Scientist: This site on O-acetylhomoserine sulfhydrylase from Paracoccaceae mixes greasy side chains with charged ones, many on loops. How does a minibinder cover the nonpolar surface without stranding those charges?

The target sequence is: MGGYSDEFLKKVLTDARVIAVVGVSPNPIRPSHYVARYLALRGKRVIPVNPGHAGQRLFGEEVYPDLAAIPSDVPVDMVDIFRRSDHVPPIVDDALAALPQLRTVWMQIGVRHAAAAERAEAAGVEVIQDRCPKIEYQRLFGELRMGGFATGIISSKL

The 66-residue starting binder is: MTELEEEREAAKLYAKEKGVSYEQFLKDFAGDEPFSSGPEEEILRLFARIFGEDFLRLRRIVRRRR

Colleague: We can compare each design with the parent sequence, meaning the best so far. All structures and binding effects here are computed, not measured, and may be mistaken.

Scientist: Binder Glu33 lies against target Arg30 and Pro31 and hydrogen-bonds to Ser32. Binder Phe51 covers target Ile29, Arg30, Pro31 and Tyr34. Predict the consequence of E33K with F51M for engagement.

Colleague: Probably weaker engagement. Lys33 only grazes target Phe82, Arg83 and Arg84, while Met51 keeps target Tyr34 and makes a backbone hydrogen bond to Lys134. Binder Glu53 loses its polar contacts. A positive charge near arginines and the missing ring could both contribute.

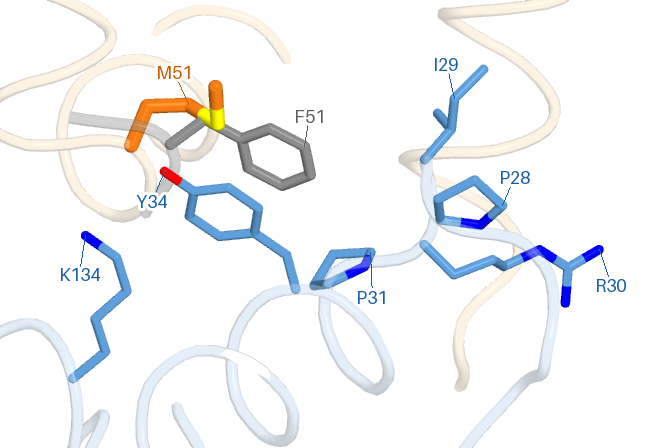
F51M, with the old side chain gray, the new one orange, and target residues including Pro31 and Tyr34 blue. In every panel, a dashed line is a polar contact in that particular model; the discussion ignores those that don't recur across predictions.

Scientist: Binder Phe35 touches target Pro31, Gln108 and Ile109. Binder Ile50 meets target Pro31 and Lys134, and Asp54 hydrogen-bonds to target Tyr34. Are F35Y, I50V and D54G likely to make the binder stickier?

Colleague: No, likely far less sticky. No reliable binding arrangement emerges, so contacts cannot explain it, though glycine might loosen the binder's fourth helix.

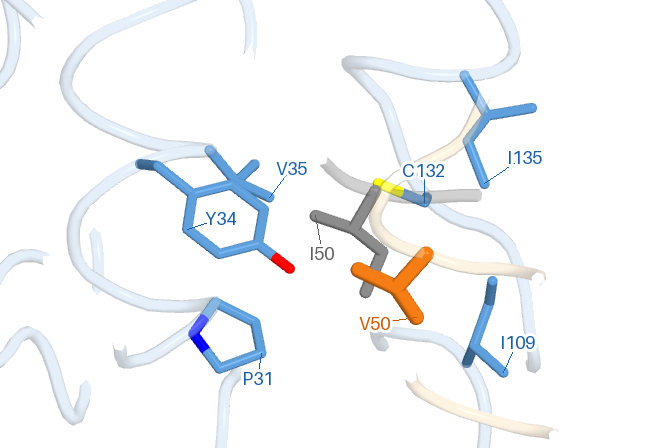
I50V near target Pro31, Cys132 and Ile135.

Scientist: Binder Gly31 brushes target Arg30, and binder Arg49 rests on target Ile135. How is binding affected by G31A with R49W?

Colleague: Very negatively, in the prediction, with no dependable placement on the target. Both substitutions add bulk, so crowding is one guess.

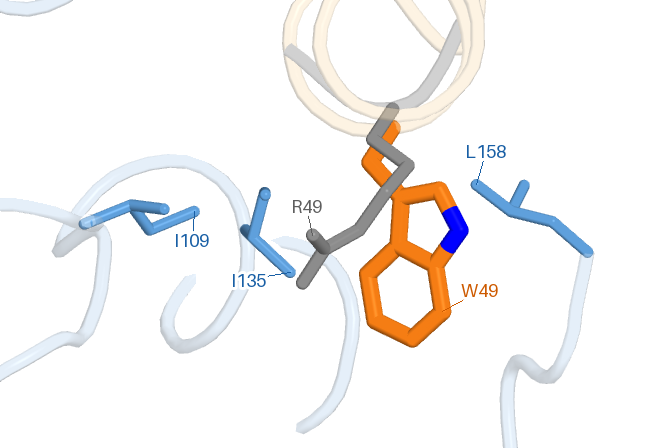
R49W near target Ile109, Ile135 and Leu158.

Scientist: E33D with F51L alters the glutamate bonded to target Ser32 and the ring over target Pro31 and Tyr34. Would this design bind less well than the parent sequence?

Colleague: Yes, it is expected to bind far less well, and its position is uncertain. Aspartate keeps the charge, so shorter reach or the lost aromatic surface may matter.

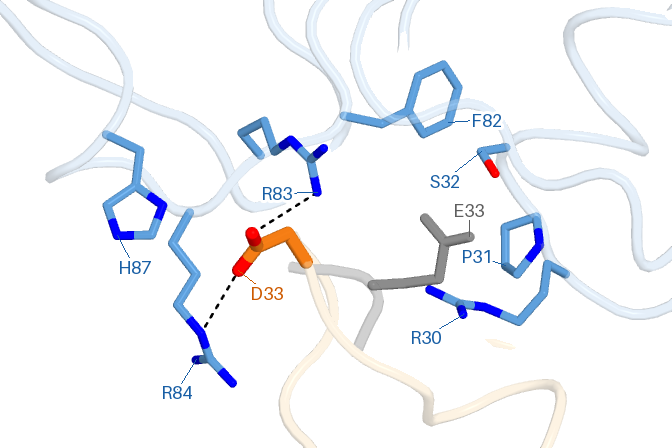
E33D near target Arg30, Ser32 and Arg83.

Scientist: Binder Arg49 touches target Ile135, while binder Glu53 forms a salt bridge with target Lys134 and a hydrogen bond with Gln138. With R49V and E53D, would the binder hold on more firmly?

Colleague: No, the predicted hold is about as firm, so the parent sequence stays. Valine still meets Ile135 and aspartate keeps both polar links, suggesting that each can do its predecessor's job.

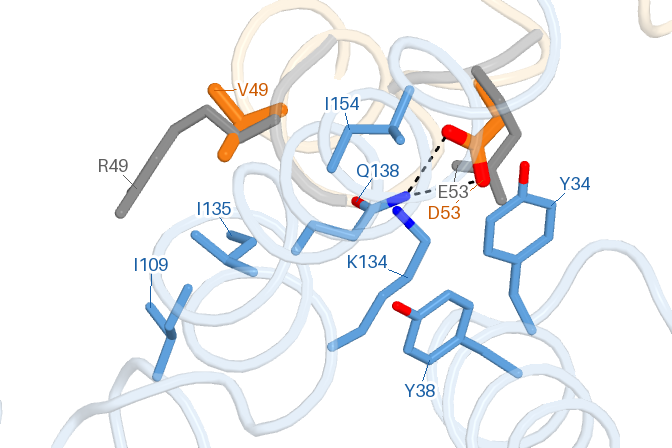
E53D and R49V near target Lys134, Ile135 and Gln138.

Scientist: Binder Phe25 sits on target Ile29, Glu33 bonds to target Ser32, and Glu53 to target Lys134 and Gln138. Predict the consequence of F25L, E33Q and E53W.

Colleague: Probably much weaker engagement. Leu25 retains its contact, but Gln33 keeps only target Pro31, and Trp53 merely skims target Gln138. Removing both acids, along with their hydrogen bonds and salt bridge, is a plausible cause.

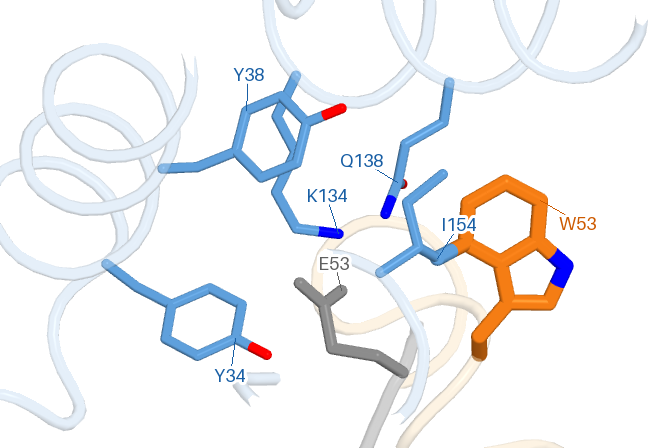
E53W near target Tyr34, Lys134 and Gln138.

Scientist: Binder Phe35 lies against target Pro31, Gln108 and Ile109, whereas binder Leu56 and Arg60 have no lasting contacts. Are F35Q, L56N and R60I likely to make it stickier?

Colleague: No, likely about unchanged, and they are not kept. Gln35 touches the same partners only lightly, so that ring appears dispensable here.

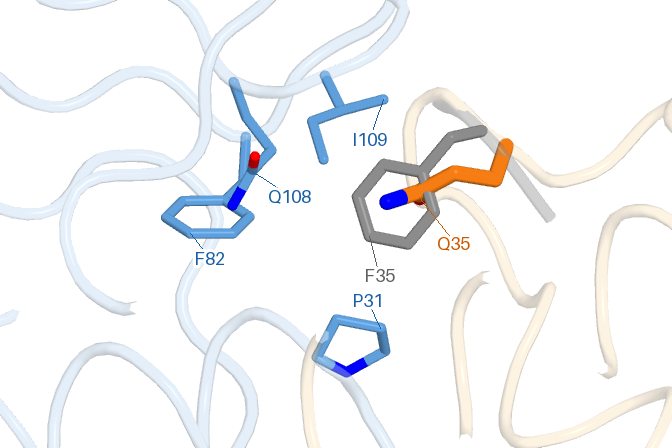
F35Q near target Pro31, Gln108 and Ile109.

Scientist: Binder Pro34 nestles against target Phe82, Arg83 and Val111. Binder Arg49 meets target Ile135, and Asp54 bonds to target Tyr34. How is binding affected by P34Y, R49T and D54F?

Colleague: The modelled effect is strongly negative. The new tyrosine also reaches target Pro31 and Gln108, but binder Phe35 loses target Pro31 and Ile109, and Thr49 and Phe54 scarcely reach their partners. The tyrosine may displace its neighbor, and the lost hydrogen bond may add to the cost.

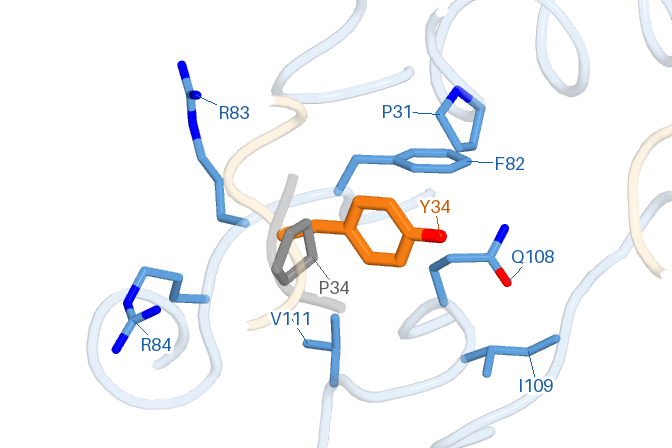
P34Y near target Pro31, Phe82, Arg83 and Val111.

Scientist: Binder Gly52 grazes target Lys134, and Asp54 has that hydrogen bond to target Tyr34. Would a design with G52P and D54Y bind less well?

Colleague: No, it is predicted to bind better, and becomes the parent sequence. Pro52 rests on target Leu144, while Tyr54 only brushes target Tyr34. The binder shifts, bringing its Tyr14 onto target Ile29 and Tyr34, and its Glu33 now pairs with target Arg83. Proline may stiffen the start of the fourth helix while adding nonpolar contact, but neither substitution is tested alone.

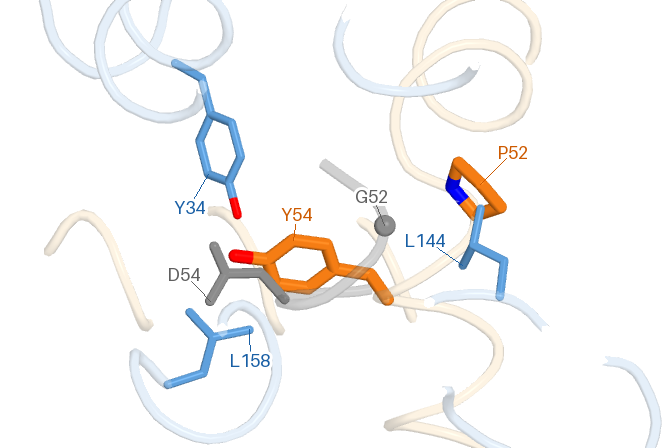
G52P and D54Y near target Tyr34, Leu144 and Leu158.

Scientist: Binder Lys18 now touches target Pro28 and Tyr34, and binder Arg49 touches target Ile109. With K18F and R49N, would it hold more firmly?

Colleague: No, about as firmly by prediction, so neither is carried forward. Phe18 adds target Ile29, while Asn49 only skims target Ile109 and Ile135. Gains and losses in packing may cancel.

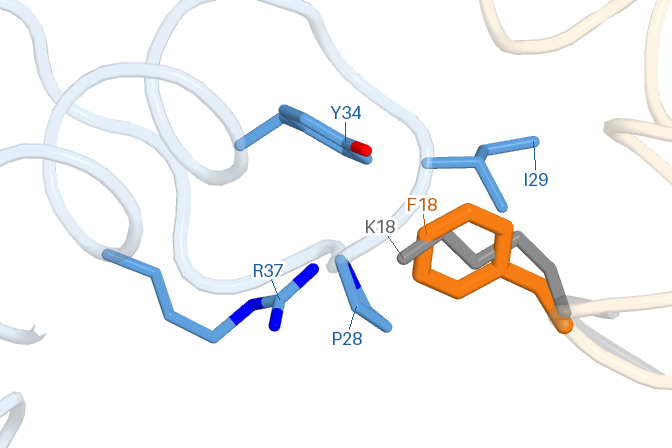
K18F near target Pro28, Ile29 and Tyr34.

Scientist: Besides its salt bridge to target Arg83, binder Glu33 hydrogen-bonds to target His87 and the Arg84 backbone. Binder Phe55 has no persistent contact. Predict the consequence of E33P with F55Y.

Colleague: Probably much weaker engagement. Pro33 makes only glancing contacts, Tyr55 finds no steady partner, and binder Tyr14 loses its contacts. Proline cannot replace the carboxylate's polar bonds, which likely contributes.

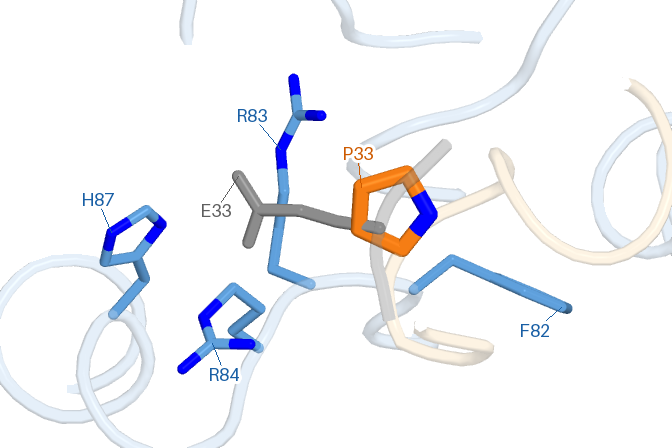
E33P near target Arg83, Arg84 and His87.

Scientist: Binder Phe29 covers target Ile29 and Pro31, and binder Arg60 just reaches target Phe149. Are F29W and R60W likely to make it stickier?

Colleague: No, likely much less sticky, with no trustworthy model of the complex. Tryptophan might fit poorly against that target loop.

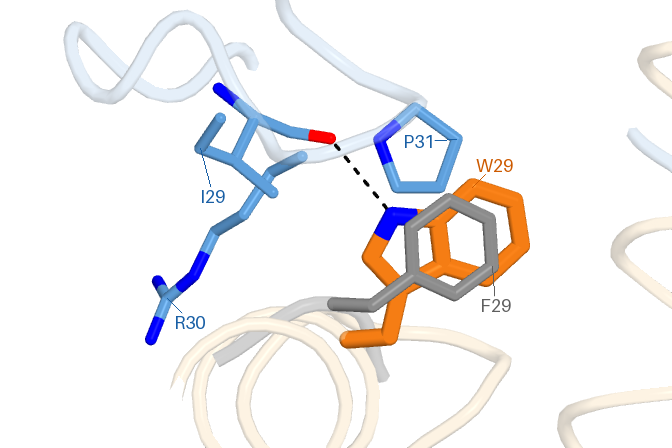
F29W near target Ile29, Arg30 and Pro31.

Scientist: Binder Lys18 lies along target Pro28 and Tyr34, and binder Gly31 brushes target Arg30. How is binding affected by K18E with G31W?

Colleague: Very negatively, as computed, and the docking is unresolved. Both designs replacing Gly31 fare this way, hinting that glycine's size or flexibility matters, though each carries another substitution.

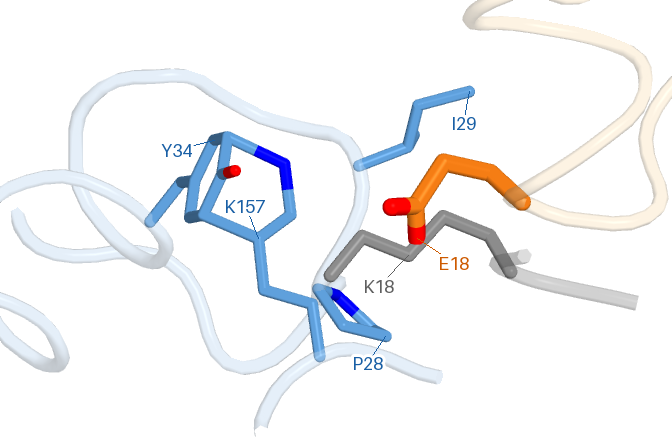
K18E near target Pro28, Ile29 and Tyr34.

Scientist: Binder Phe25 grazes target Ile29, Phe29 covers target Ile29 and Pro31, and binder Arg57 has no regular partner. Would F25M, F29Y and R57I make it bind less well?

Colleague: Yes, far less well in the prediction, with no settled geometry to explain why. Burying tyrosine's hydroxyl against nonpolar residues is one possible penalty.

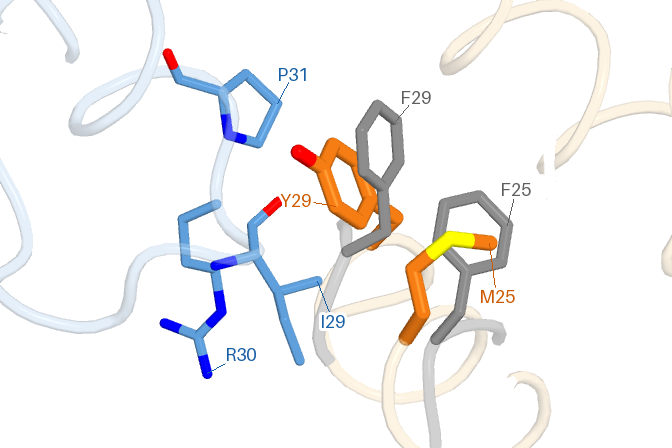
F29Y and F25M, overlaid on the parent sequence's pose, near target Ile29, Arg30 and Pro31.

Scientist: F29L, E33Q and R60Q change that same ring, the acid paired with target Arg83, and the arginine near target Phe149. Would the binder hold more firmly?

Colleague: No, the expected hold is far weaker, and its placement is unreliable. Leucine offers less surface and glutamine cannot form a salt bridge, so either could be responsible.

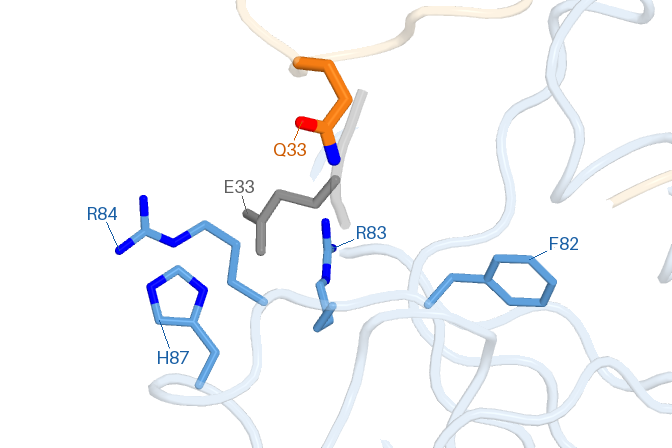
E33Q, overlaid on the parent sequence's pose, near target Arg83, Arg84 and His87.

Scientist: Binder Glu33 pairs with target Arg83, Phe35 meets target Pro31 and Gln108, and Tyr54 skims target Tyr34. Predict the consequence of E33R, F35H and Y54R.

Colleague: Probably far weaker engagement, without a credible bound arrangement. Repulsion between Arg33 and the target's arginines would fit the earlier lysine design, although three things change at once.

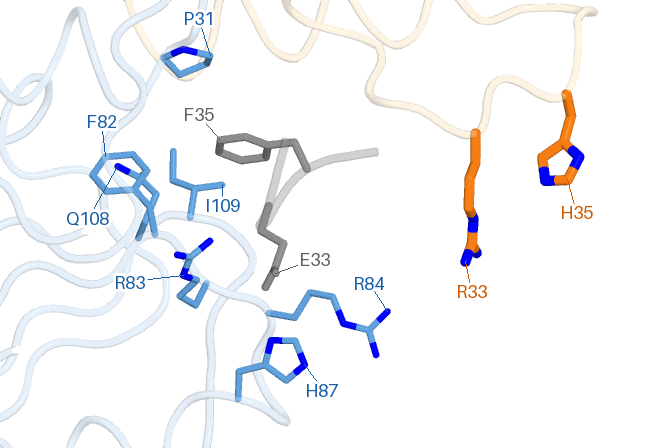
E33R and F35H, overlaid on the parent sequence's pose, near target Pro31, Arg83, Arg84 and Gln108.

Scientist: Binder Tyr14 touches target Ile29 and Tyr34 and hydrogen-bonds to the Ile29 backbone. Binder Gly38 and Arg66 lack steady contacts. Are Y14F, G38F and R66Q likely to make it stickier?

Colleague: Yes, likely much stickier, and this becomes the parent sequence. Phe14 keeps target Ile29 without the hydrogen bond, Phe38 grazes target Ile109, and Gln66 has no steady partner. The binder shifts, so its Lys18 and Phe25 return to target Ile29 and its Asp32 bonds to the target's Ser32 backbone. Losing the hydroxyl may permit better seating, or replacing glycine may restrain the binder loop, but their effects cannot be separated.

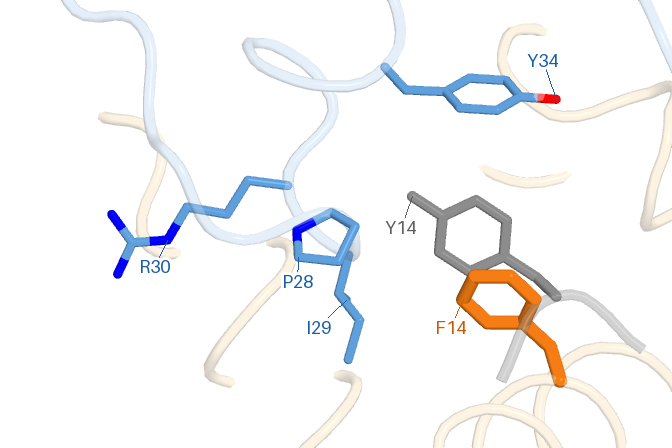
Y14F near target Pro28, Ile29 and Tyr34.

Scientist: Binder Asp28 touches target Ile29 and hydrogen-bonds to Asn27 and, through its backbone, Arg30. Binder Pro34 meets target Phe82, Arg83 and Val111, and Tyr54 now rests on target Tyr34. Would D28E, P34E and Y54F make it bind less well?

Colleague: Yes, predicted binding is far poorer. Glu28 keeps its contacts and adds a salt bridge to target Arg30, but Glu34 loses target Arg83 and Phe54 leaves target Tyr34. Losing proline's rigidity or tyrosine's hydroxyl may outweigh the new ion pair.

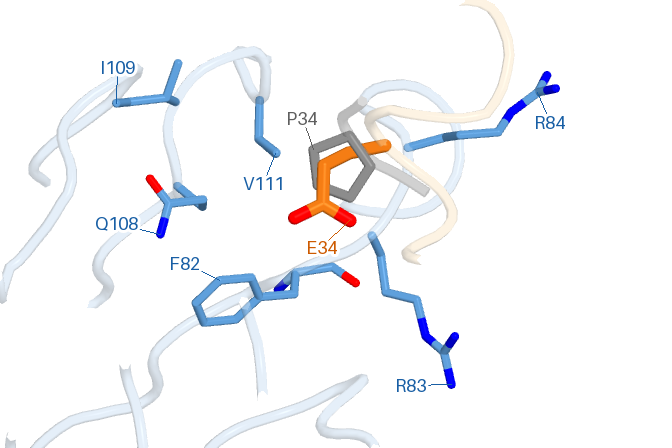
P34E near target Phe82, Arg83 and Val111.

Scientist: Which design is best overall?

Colleague: The one carrying G52P and D54Y plus Y14F, G38F and R66Q. It is predicted to bind far better than the start, with a confidently modelled interface.

Its sequence is: MTELEEEREAAKLFAKEKGVSYEQFLKDFAGDEPFSSFPEEEILRLFARIFPEYFLRLRRIVRRRQ

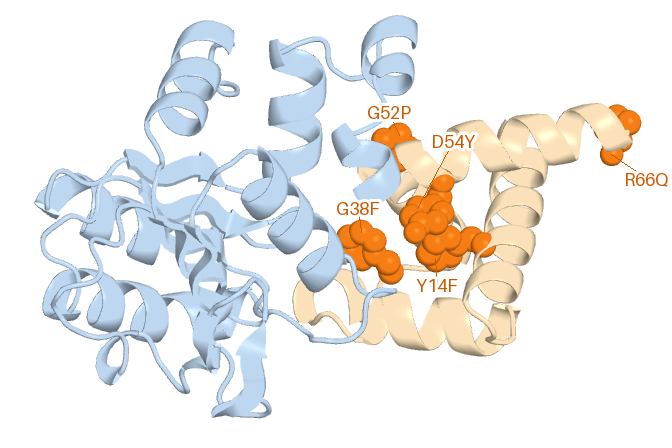
The final complex, with the target pale blue, the binder pale orange, and side chains that differ from the start as orange spheres.

Scientist: What does this target want from a binder?

Colleague: The predictions favor nonpolar cover for its loops. Binder Phe14, Lys18, Val20 and Phe25 surround target Ile29, while binder Phe29, Phe35, Ile50 and Phe51 gather on target Pro31. They also favor acids at polar sites: binder Asp32 at target Ser32, Glu33 at target Arg83, and Glu53 at target Lys134, where aspartate also serves in the starting pose. Binder Pro34 against target Phe82 and Val111, Pro52 against target Leu144, and Tyr54 against target Tyr34 extend the packing.

Binder positions 18, 35 and 49 tolerate some substitutions. The predictions discourage replacing binder Glu33 above all, and also Phe29, Gly31, Pro34 or Phe51, since every design doing so fares worse. Those substitutions always come with others, so each preference remains an inference.